# Refining a nanobody against dihydropteroate synthase

The target is dihydropteroate synthase from Anaerovibrio: MESHIITLSPLSSNDIEKELQSIQASARGIEIMKEKLIFRCFRITDVDTRAANILKQTMLSQGAEAAVSAGTVNLSASHTDVIIGATLHQLRNAVARLKEQPWGLEDIAHQIEKEYL

The starting nanobody, numbered sequentially along the chain, is: EVQLVESGGGVVQPGGSLRLSCAASGFTLSDDIMYWYRQAAGIERELIAAIVTDDITLYVDSVKGRFTISRDNSENTMYLQMNSLRAEDTGLYYCARNALKVGDDDDPGGPSLSWGQGTLVTVSS

Predicted complex (target, then binder):
């Protein structure tokens, strides 16, 4: 088996469209892929833990993540900060599922949409 | 075809108990977040309980400690056990589905909740 040197280079999410152009992706390929490759990690403060449980399950359903405090699952705390990690594509799908949801989730969905989408 | 069918409603005295069922077909109930809502006459439909996972159940304050949401995944059925019923619990009870596993669709409106047709609960002496 012949061995080849492979270069692994980190990319900034801010430059994903330019990076796709640099590998000569088609215009259609860029349209499909850019939101799937742009990643955002952010904090939402002071979320009702009932809402946070729905939020976490919604993010997981999209293949994304939401980190919550230890008192969230068992509802021993009333509020938690939430750290979200998701691509823009995952955020768009998650926001659509949150807009009719209670305990502040509709407002959270609108804020995510305004800030990132 | 997605279908939600509620049953188990009826007339009960204050302090009594009822168990509502929501039989689901056309999807796997454990894949989604499921809800119970109720609607009293002249009032908007209100959420009362949610089941996010078998271990994560959520309630509004007015029913917490009296109502228990659960599901039986082998029967694809969700339940609401209602204890210590009060006259203000009278209303039409609906189950609802928040579809988490809708396909990779770029519809910006997203999926709407799916609803059953409701089962009537009357609490009167």
């Amino acid at each position: 088996m012949e061995s080849h040197i492979i270069t692994l280079s980190p990319l900034s999410s801010n430059d994903i469209e330019k990076e796709l152009q640099s590998i000569q992706a088609s215009a259609r390929g860029i349209e499909i892929m850019k939101e799937k490759l742009i990643f955002r990690c952010f904090r939402i403060t002071d979320v009702d833990t009932r809402a946070a449980n729905i939020l976490k399950q919604t993010m997981l359903s999209q293949g994304a993540e939401a980190a919550v405090s230890a008192g969230t699952v068992n509802l021993s705390a009333s509020h938690t900060d939430v750290i979200i990690g998701a691509t823009l594509h995952q955020l768009r799908n998650a926001v659509a599922r949150l807009k009719e949801q209670p305990w502040g989730l509709e407002d959270i969905a609108h804020q995510i949409e305004k800030e990132y989408l | 075809e997605v279908q939600l069918v509620e049953s188990g409603g009826g007339v009960v005295q204050p302090g009594g108990s009822l168990r509502l069922s929501c039989a689901a077909s056309g999807f796997t109930l454990s894949d989604d977040i499921m809800y119970w809502y109720r609607q009293a006459a002249g009032i908007e439909r209100e959420l009362i309980a949610a089941i996010v996972t078998d271990d994560i159940t959520l309630y509004v304050d007015s029913v917490k400690g009296r109502f228990t949401i659960s599901r039986d995944n082998s029967e694809n059925t969700m339940y609401l056990q209602m204890n210590s019923l009060r006259a203000e619990d009278t209303g039409l009870y609906y189950c609802a589905r928040n579809a988490l596993k809708v396909g990779d669709d770029d519809d910006p409106g997203g999926p709407s909740l799916s609803w059953g047709q409701g089962t009537l609960v009357t609490v009167s002496s």

All structures and binding effects here are a model's predictions, and none has been measured.

## CDR3 and CDR1

Binder residue D104, in CDR3, only grazes the target's H89 and N93. What does D104→P do?

Predicted affinity increases, and this variant becomes the incumbent, the best design so far and the basis for the next step. P104 holds no lasting target contact, so any benefit is probably indirect, perhaps through proline restricting the loop's motion.

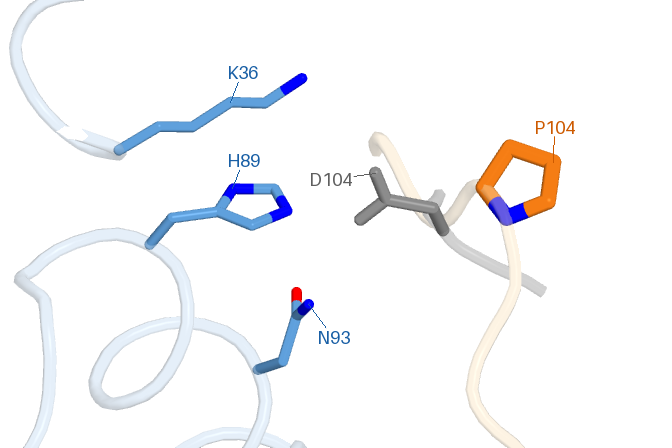
D104→P near target K36, H89 and N93, with the old side chain gray, the new one orange and target residues blue. The close-ups each come from a single predicted structure, whose polar contacts are dashed; the text counts only contacts that most of the models share.

In CDR1, the binder's Y35 lies against target Q101 and hydrogen-bonds to it. How does Y35→P fare?

The calculation strongly disfavors it. P35 loses touch with the target, although binder S112 now rests on target R97. Proline offers neither tyrosine's reach nor its hydroxyl, and it may also distort the strand.

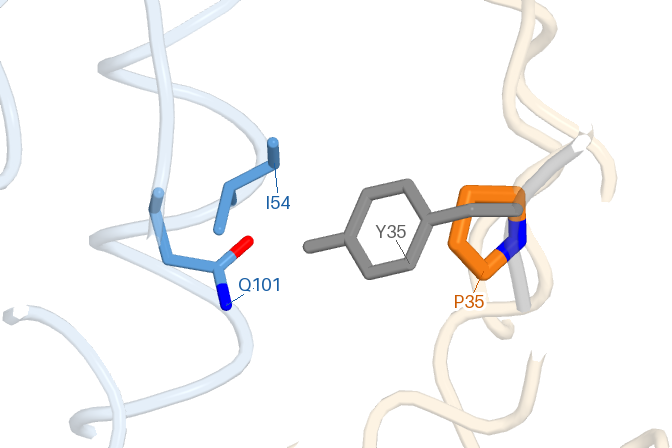
Y35→P with target I54 and Q101.

Binder G110, in CDR3, has no persistent partner on the target. What follows from G110→K?

Predicted affinity is essentially unchanged, and the incumbent keeps glycine. K110 finds no partner either. Elsewhere, binder V102 and S112 settle against target R97 and binder D106 forms a salt bridge with it, so added contacts need not mean a better design.

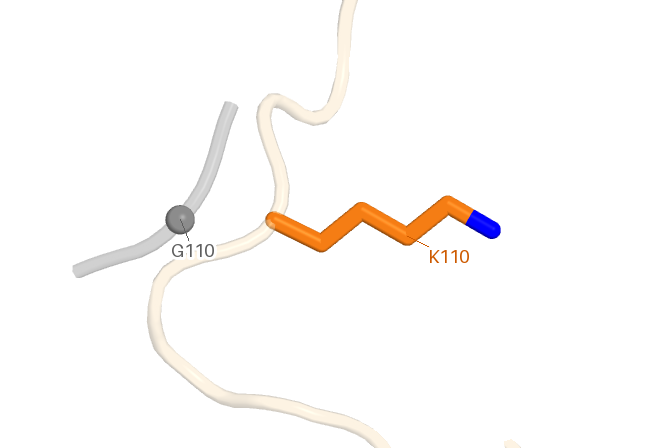
G110→K, with no target residue near enough to draw.

## Around target Q57, N93 and Q101

The binder's V52, in CDR2, sits against target Q57 on a helix. What is the effect of V52→Y?

Predicted affinity decreases sharply. The model cannot place this variant on the target with confidence, so there are no reliable new contacts to read. Plausibly, a space that suits compact valine cannot hold an aromatic ring.

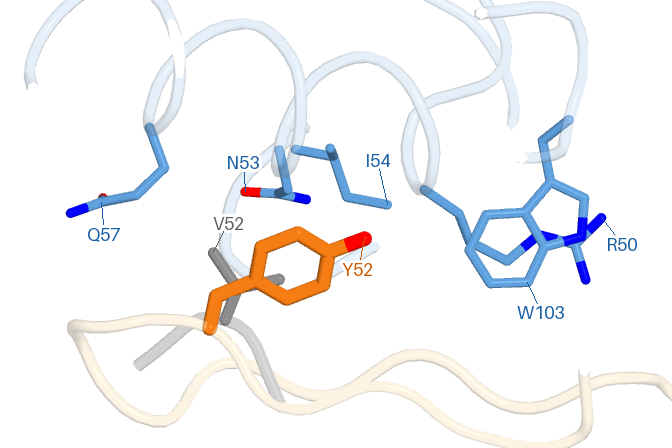
V52→Y laid onto the earlier design's pose, with target R50, N53, I54, Q57 and W103.

P108 in the binder's CDR3 makes no sustained contact with the target. How does P108→W compare?

It is disfavored by the calculation. W108 merely brushes target R92 and N93, while binder I33 gains contact with target Q57. The large ring probably buries too little surface to repay the loss of proline's constraint on the loop.

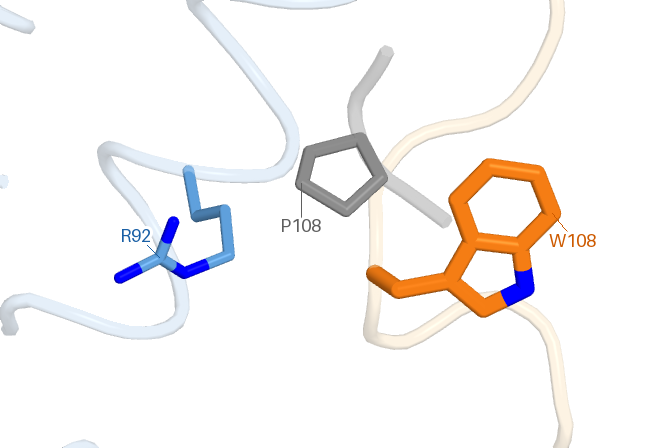
P108→W near target R92, with the old binder laid onto the new pose.

The incumbent still has Y35, with its packing and hydrogen bond to target Q101. What happens with Y35→I?

The result is a large decrease in predicted affinity, and no trustworthy bound arrangement emerges. Isoleucine suits strands well, so backbone distortion is unlikely to explain both this result and proline's. The common loss is the long aromatic side chain and its hydroxyl.

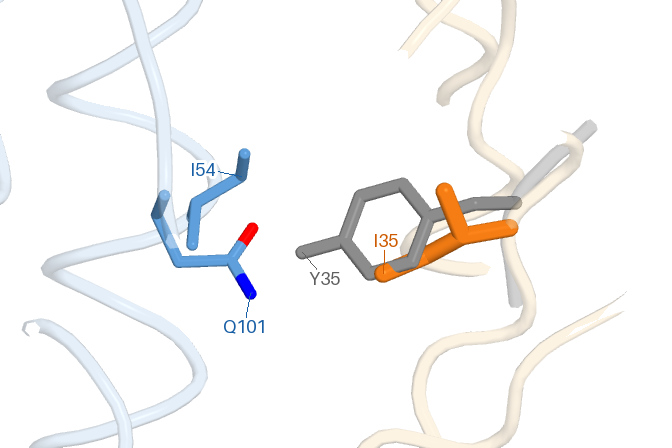
Y35→I with target I54 and Q101.

Binder I56, in CDR2, nestles against target N53 and V73. What does the calculation make of I56→Y?

It disfavors the change heavily, and the binder's placement becomes uncertain. As at binder position 52, tyrosine may be too bulky for a site fitted to a branched aliphatic side chain.

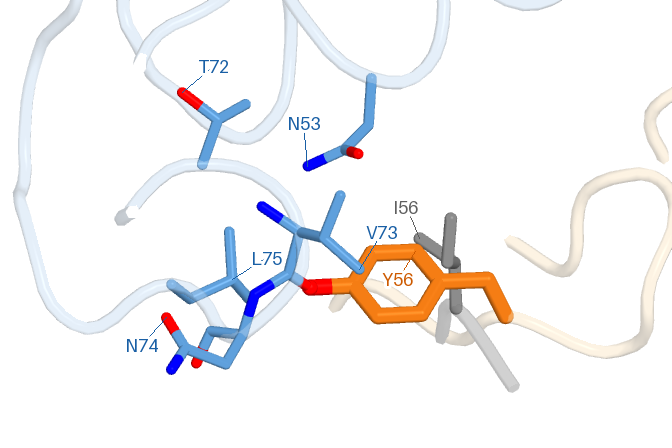
I56→Y among target N53, T72, V73, N74 and L75.

## CDR3 beside target R97 and S61

The binder's N98 makes only glancing contact with target R97 and Q101. Which way does N98→D move the prediction?

Predicted affinity decreases, even though D98 forms a salt bridge with target R97. One possibility is that stripping water from the carboxylate costs more than the charge pair returns.

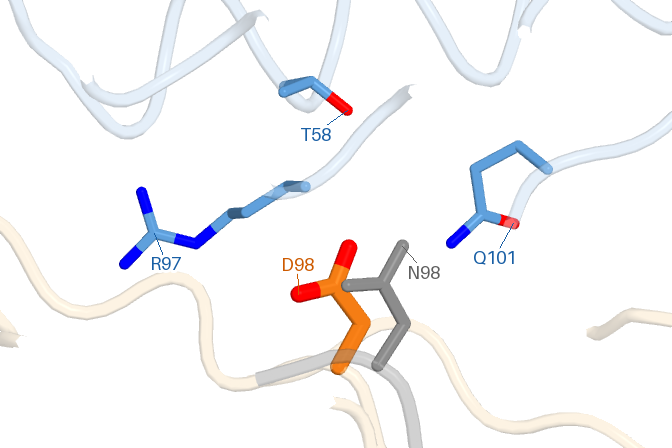
N98→D with target T58, R97 and Q101.

Binder L100 lies across target Q57 and S61, with a backbone hydrogen bond to S61. What comes of L100→N?

This step is disfavored by the calculation. N100 gives up those contacts and just skims target R97. New packing by binder I33 on target Q57, and by binder N98 and S112 on target R97, does not compensate. Leucine's nonpolar surface probably covers this helix face better than a small amide can.

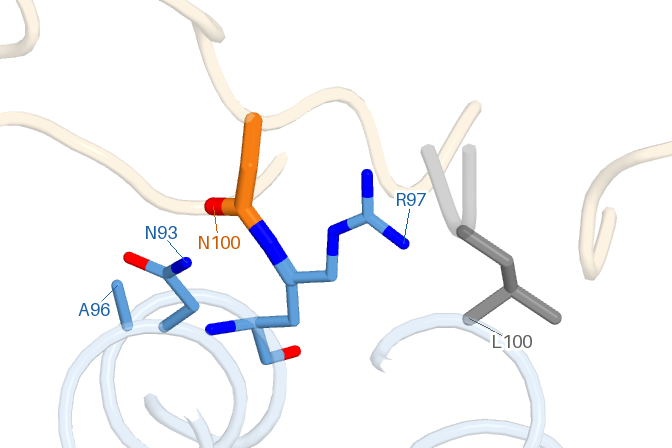
L100→N with target N93, A96 and R97, the old binder laid onto the new pose.

Between those positions, binder A99 makes a backbone hydrogen bond to target R97. How does A99→R turn out?

The calculation favors it, and R99 joins P104 in the incumbent. The backbone bond persists, and binder L113 now leans on target E100. Since the arginine side chain gains no target contact of its own, it may act by shifting the loop.

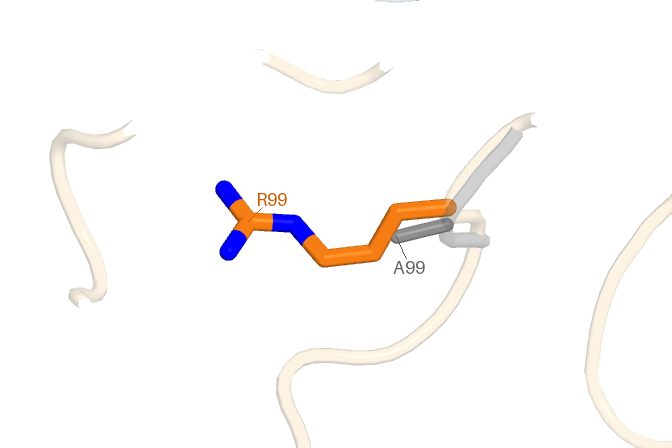
A99→R, with no target residue within drawing range.

In this incumbent, L100 touches target Q57, T58 and S61 and has a backbone hydrogen bond to target R97. What does L100→F bring?

A decrease in predicted affinity follows, so leucine stays. F100 covers the same helix residues but lacks the bond to R97. Taken with asparagine, this suggests that the site needs leucine's size and shape as well as its nonpolar character.

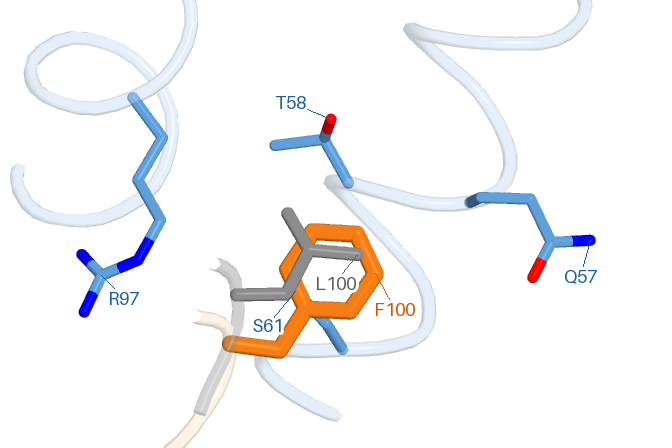
L100→F with target Q57, T58, S61 and R97.

## CDR2 and CDR1 around target R50 and I54

Binder I56 remains against target N53 and V73. What is the outcome of I56→T?

The change is disfavored by the calculation. T56 scarcely reaches either partner, and binder L100 loses its packing on target Q57 and T58 and its backbone bond to R97. Hydrogen bonds appear from binder T53, L100 and S112 to target Q57, S61 and E100, respectively. Threonine seems too small and polar here, whereas tyrosine seems too large.

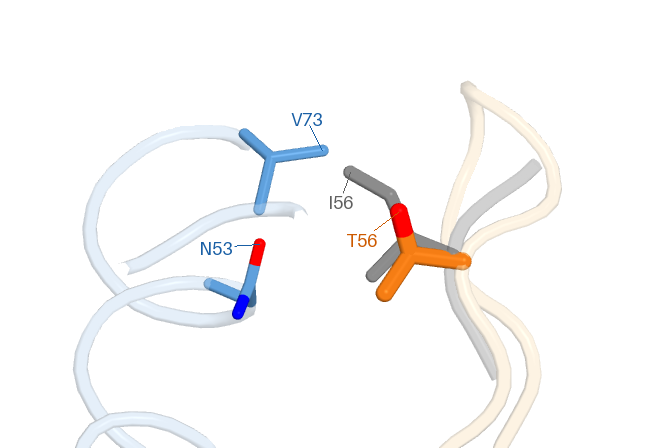
I56→T with target N53 and V73.

The binder's Y59, in CDR2, engages target R50 through a backbone hydrogen bond. How does the design respond to Y59→Q?

Its predicted affinity decreases. Q59 keeps that bond, while binder T53 meets target Q57 and binder L100 loses its backbone bond to target R97. The local contacts do not explain the result, though the tyrosine ring may support the binder's own structure.

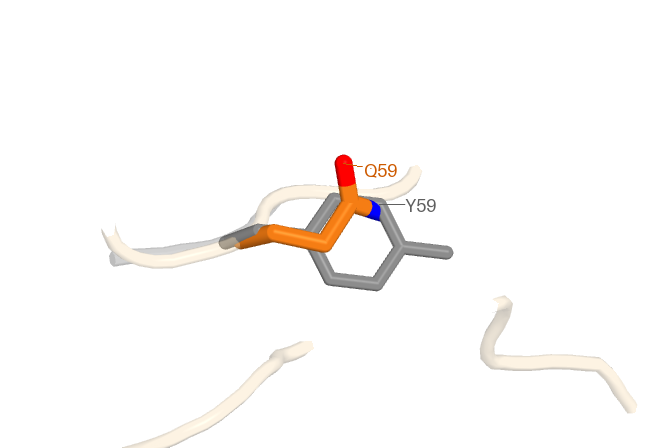
Y59→Q, with no target residue close enough to show.

Binder Y35 still presses on target Q101 and hydrogen-bonds to it. Where does Y35→W lead?

The calculation disfavors it. W35 contacts target I54, Q101 and P102 but makes no hydrogen bond. Binder T53 gains contact with target Q57, and binder L113 leaves target E100. The setback is milder than those for proline and isoleucine, suggesting that an aromatic ring does part of the job and tyrosine's hydroxyl adds to it.

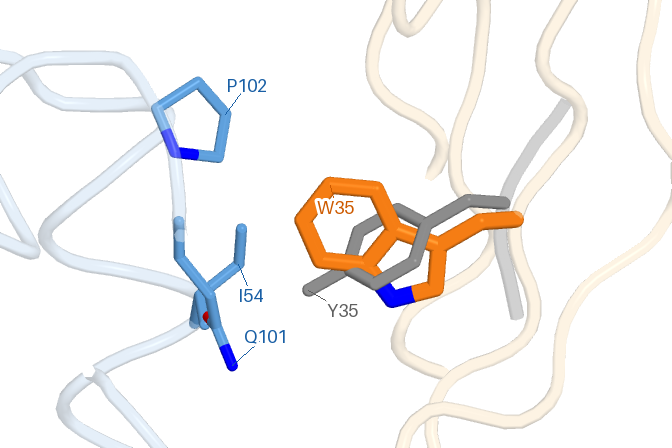
Y35→W with target I54, Q101 and P102.

With binder Y59 and its backbone bond to target R50 in place, what does Y59→L do?

Predicted affinity decreases. L59 has no stable target contact, although binder T53 again meets target Q57. Glutamine keeps the R50 bond and is also disfavored, so the missing tyrosine side chain is the likelier shared cause.

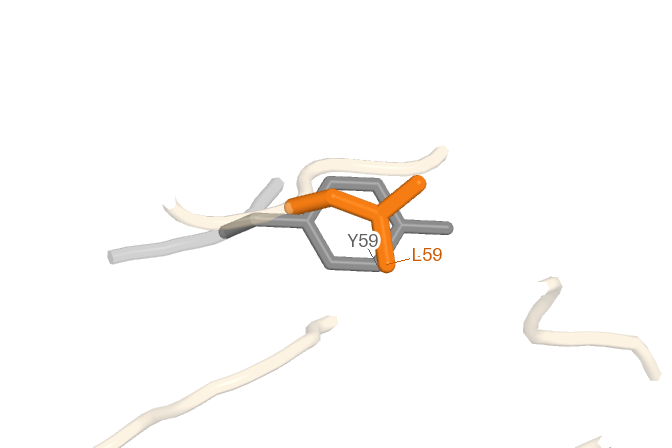
Y59→L, with no target residue near enough to appear.

## CDR3 at the target's E100 loop

Binder L113 rests against target E100. How does L113→N fare?

It is favored by the calculation and enters the incumbent. N113 keeps the packing and adds hydrogen bonds to target E100, involving both residues' backbones, and to target Q101. Binder S112 gains a backbone bond to E100, while binder N98 trades its bond with Q101 for one to the backbone of target R97. An amide can both donate and accept hydrogen bonds, which probably suits this polar loop better than leucine does.

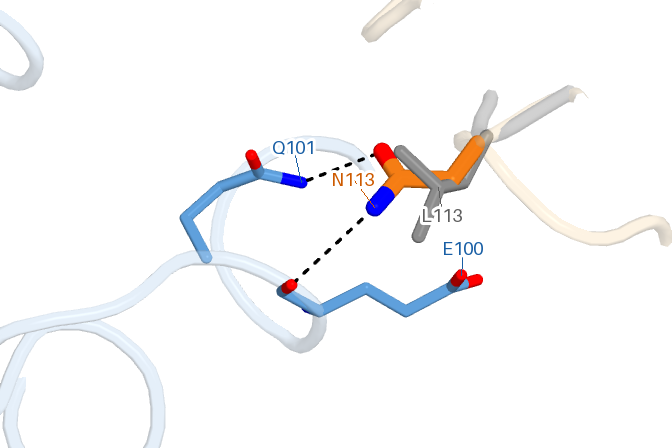
L113→N with target E100 and Q101.

## The whole interface

The best design overall carries D104→P/A99→R/L113→N: EVQLVESGGGVVQPGGSLRLSCAASGFTLSDDIMYWYRQAAGIERELIAAIVTDDITLYVDSVKGRFTISRDNSENTMYLQMNSLRAEDTGLYYCARNRLKVGPDDDPGGPSNSWGQGTLVTVSS

The calculation favors it over the start by a wide margin, with moderate confidence in the modelled interface.

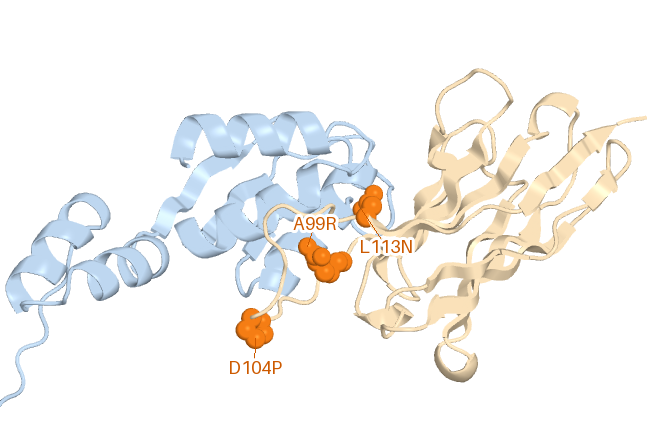
The final complex, with the target pale blue, the binder pale orange and the side chains of D104→P/A99→R/L113→N as orange spheres.

The predictions favor aliphatic side chains of fitted size along the target helix from N53 to S61: binder V52, I56 and L100. At target Q101 they favor binder Y35, with both ring and hydroxyl. Binder I33, L47 and L58 supply further packing around target I54, P102 and W103, although no step tests them.

Along target R97, E100 and Q101, the preferred design makes hydrogen bonds, many through backbone, using binder N98, R99, L100, S112 and N113. Neutral amides suit positions 98 and 113, while the side chains of Y59, R99 and P104 appear to help indirectly.

The predictions argue most strongly against tyrosine at binder positions 52 and 56 and against removing the ring at 35. They also discourage polar replacements for I56 or L100, a bulkier ring at 35, phenylalanine at 100, tryptophan at 108, and aspartate at 98, despite its salt bridge.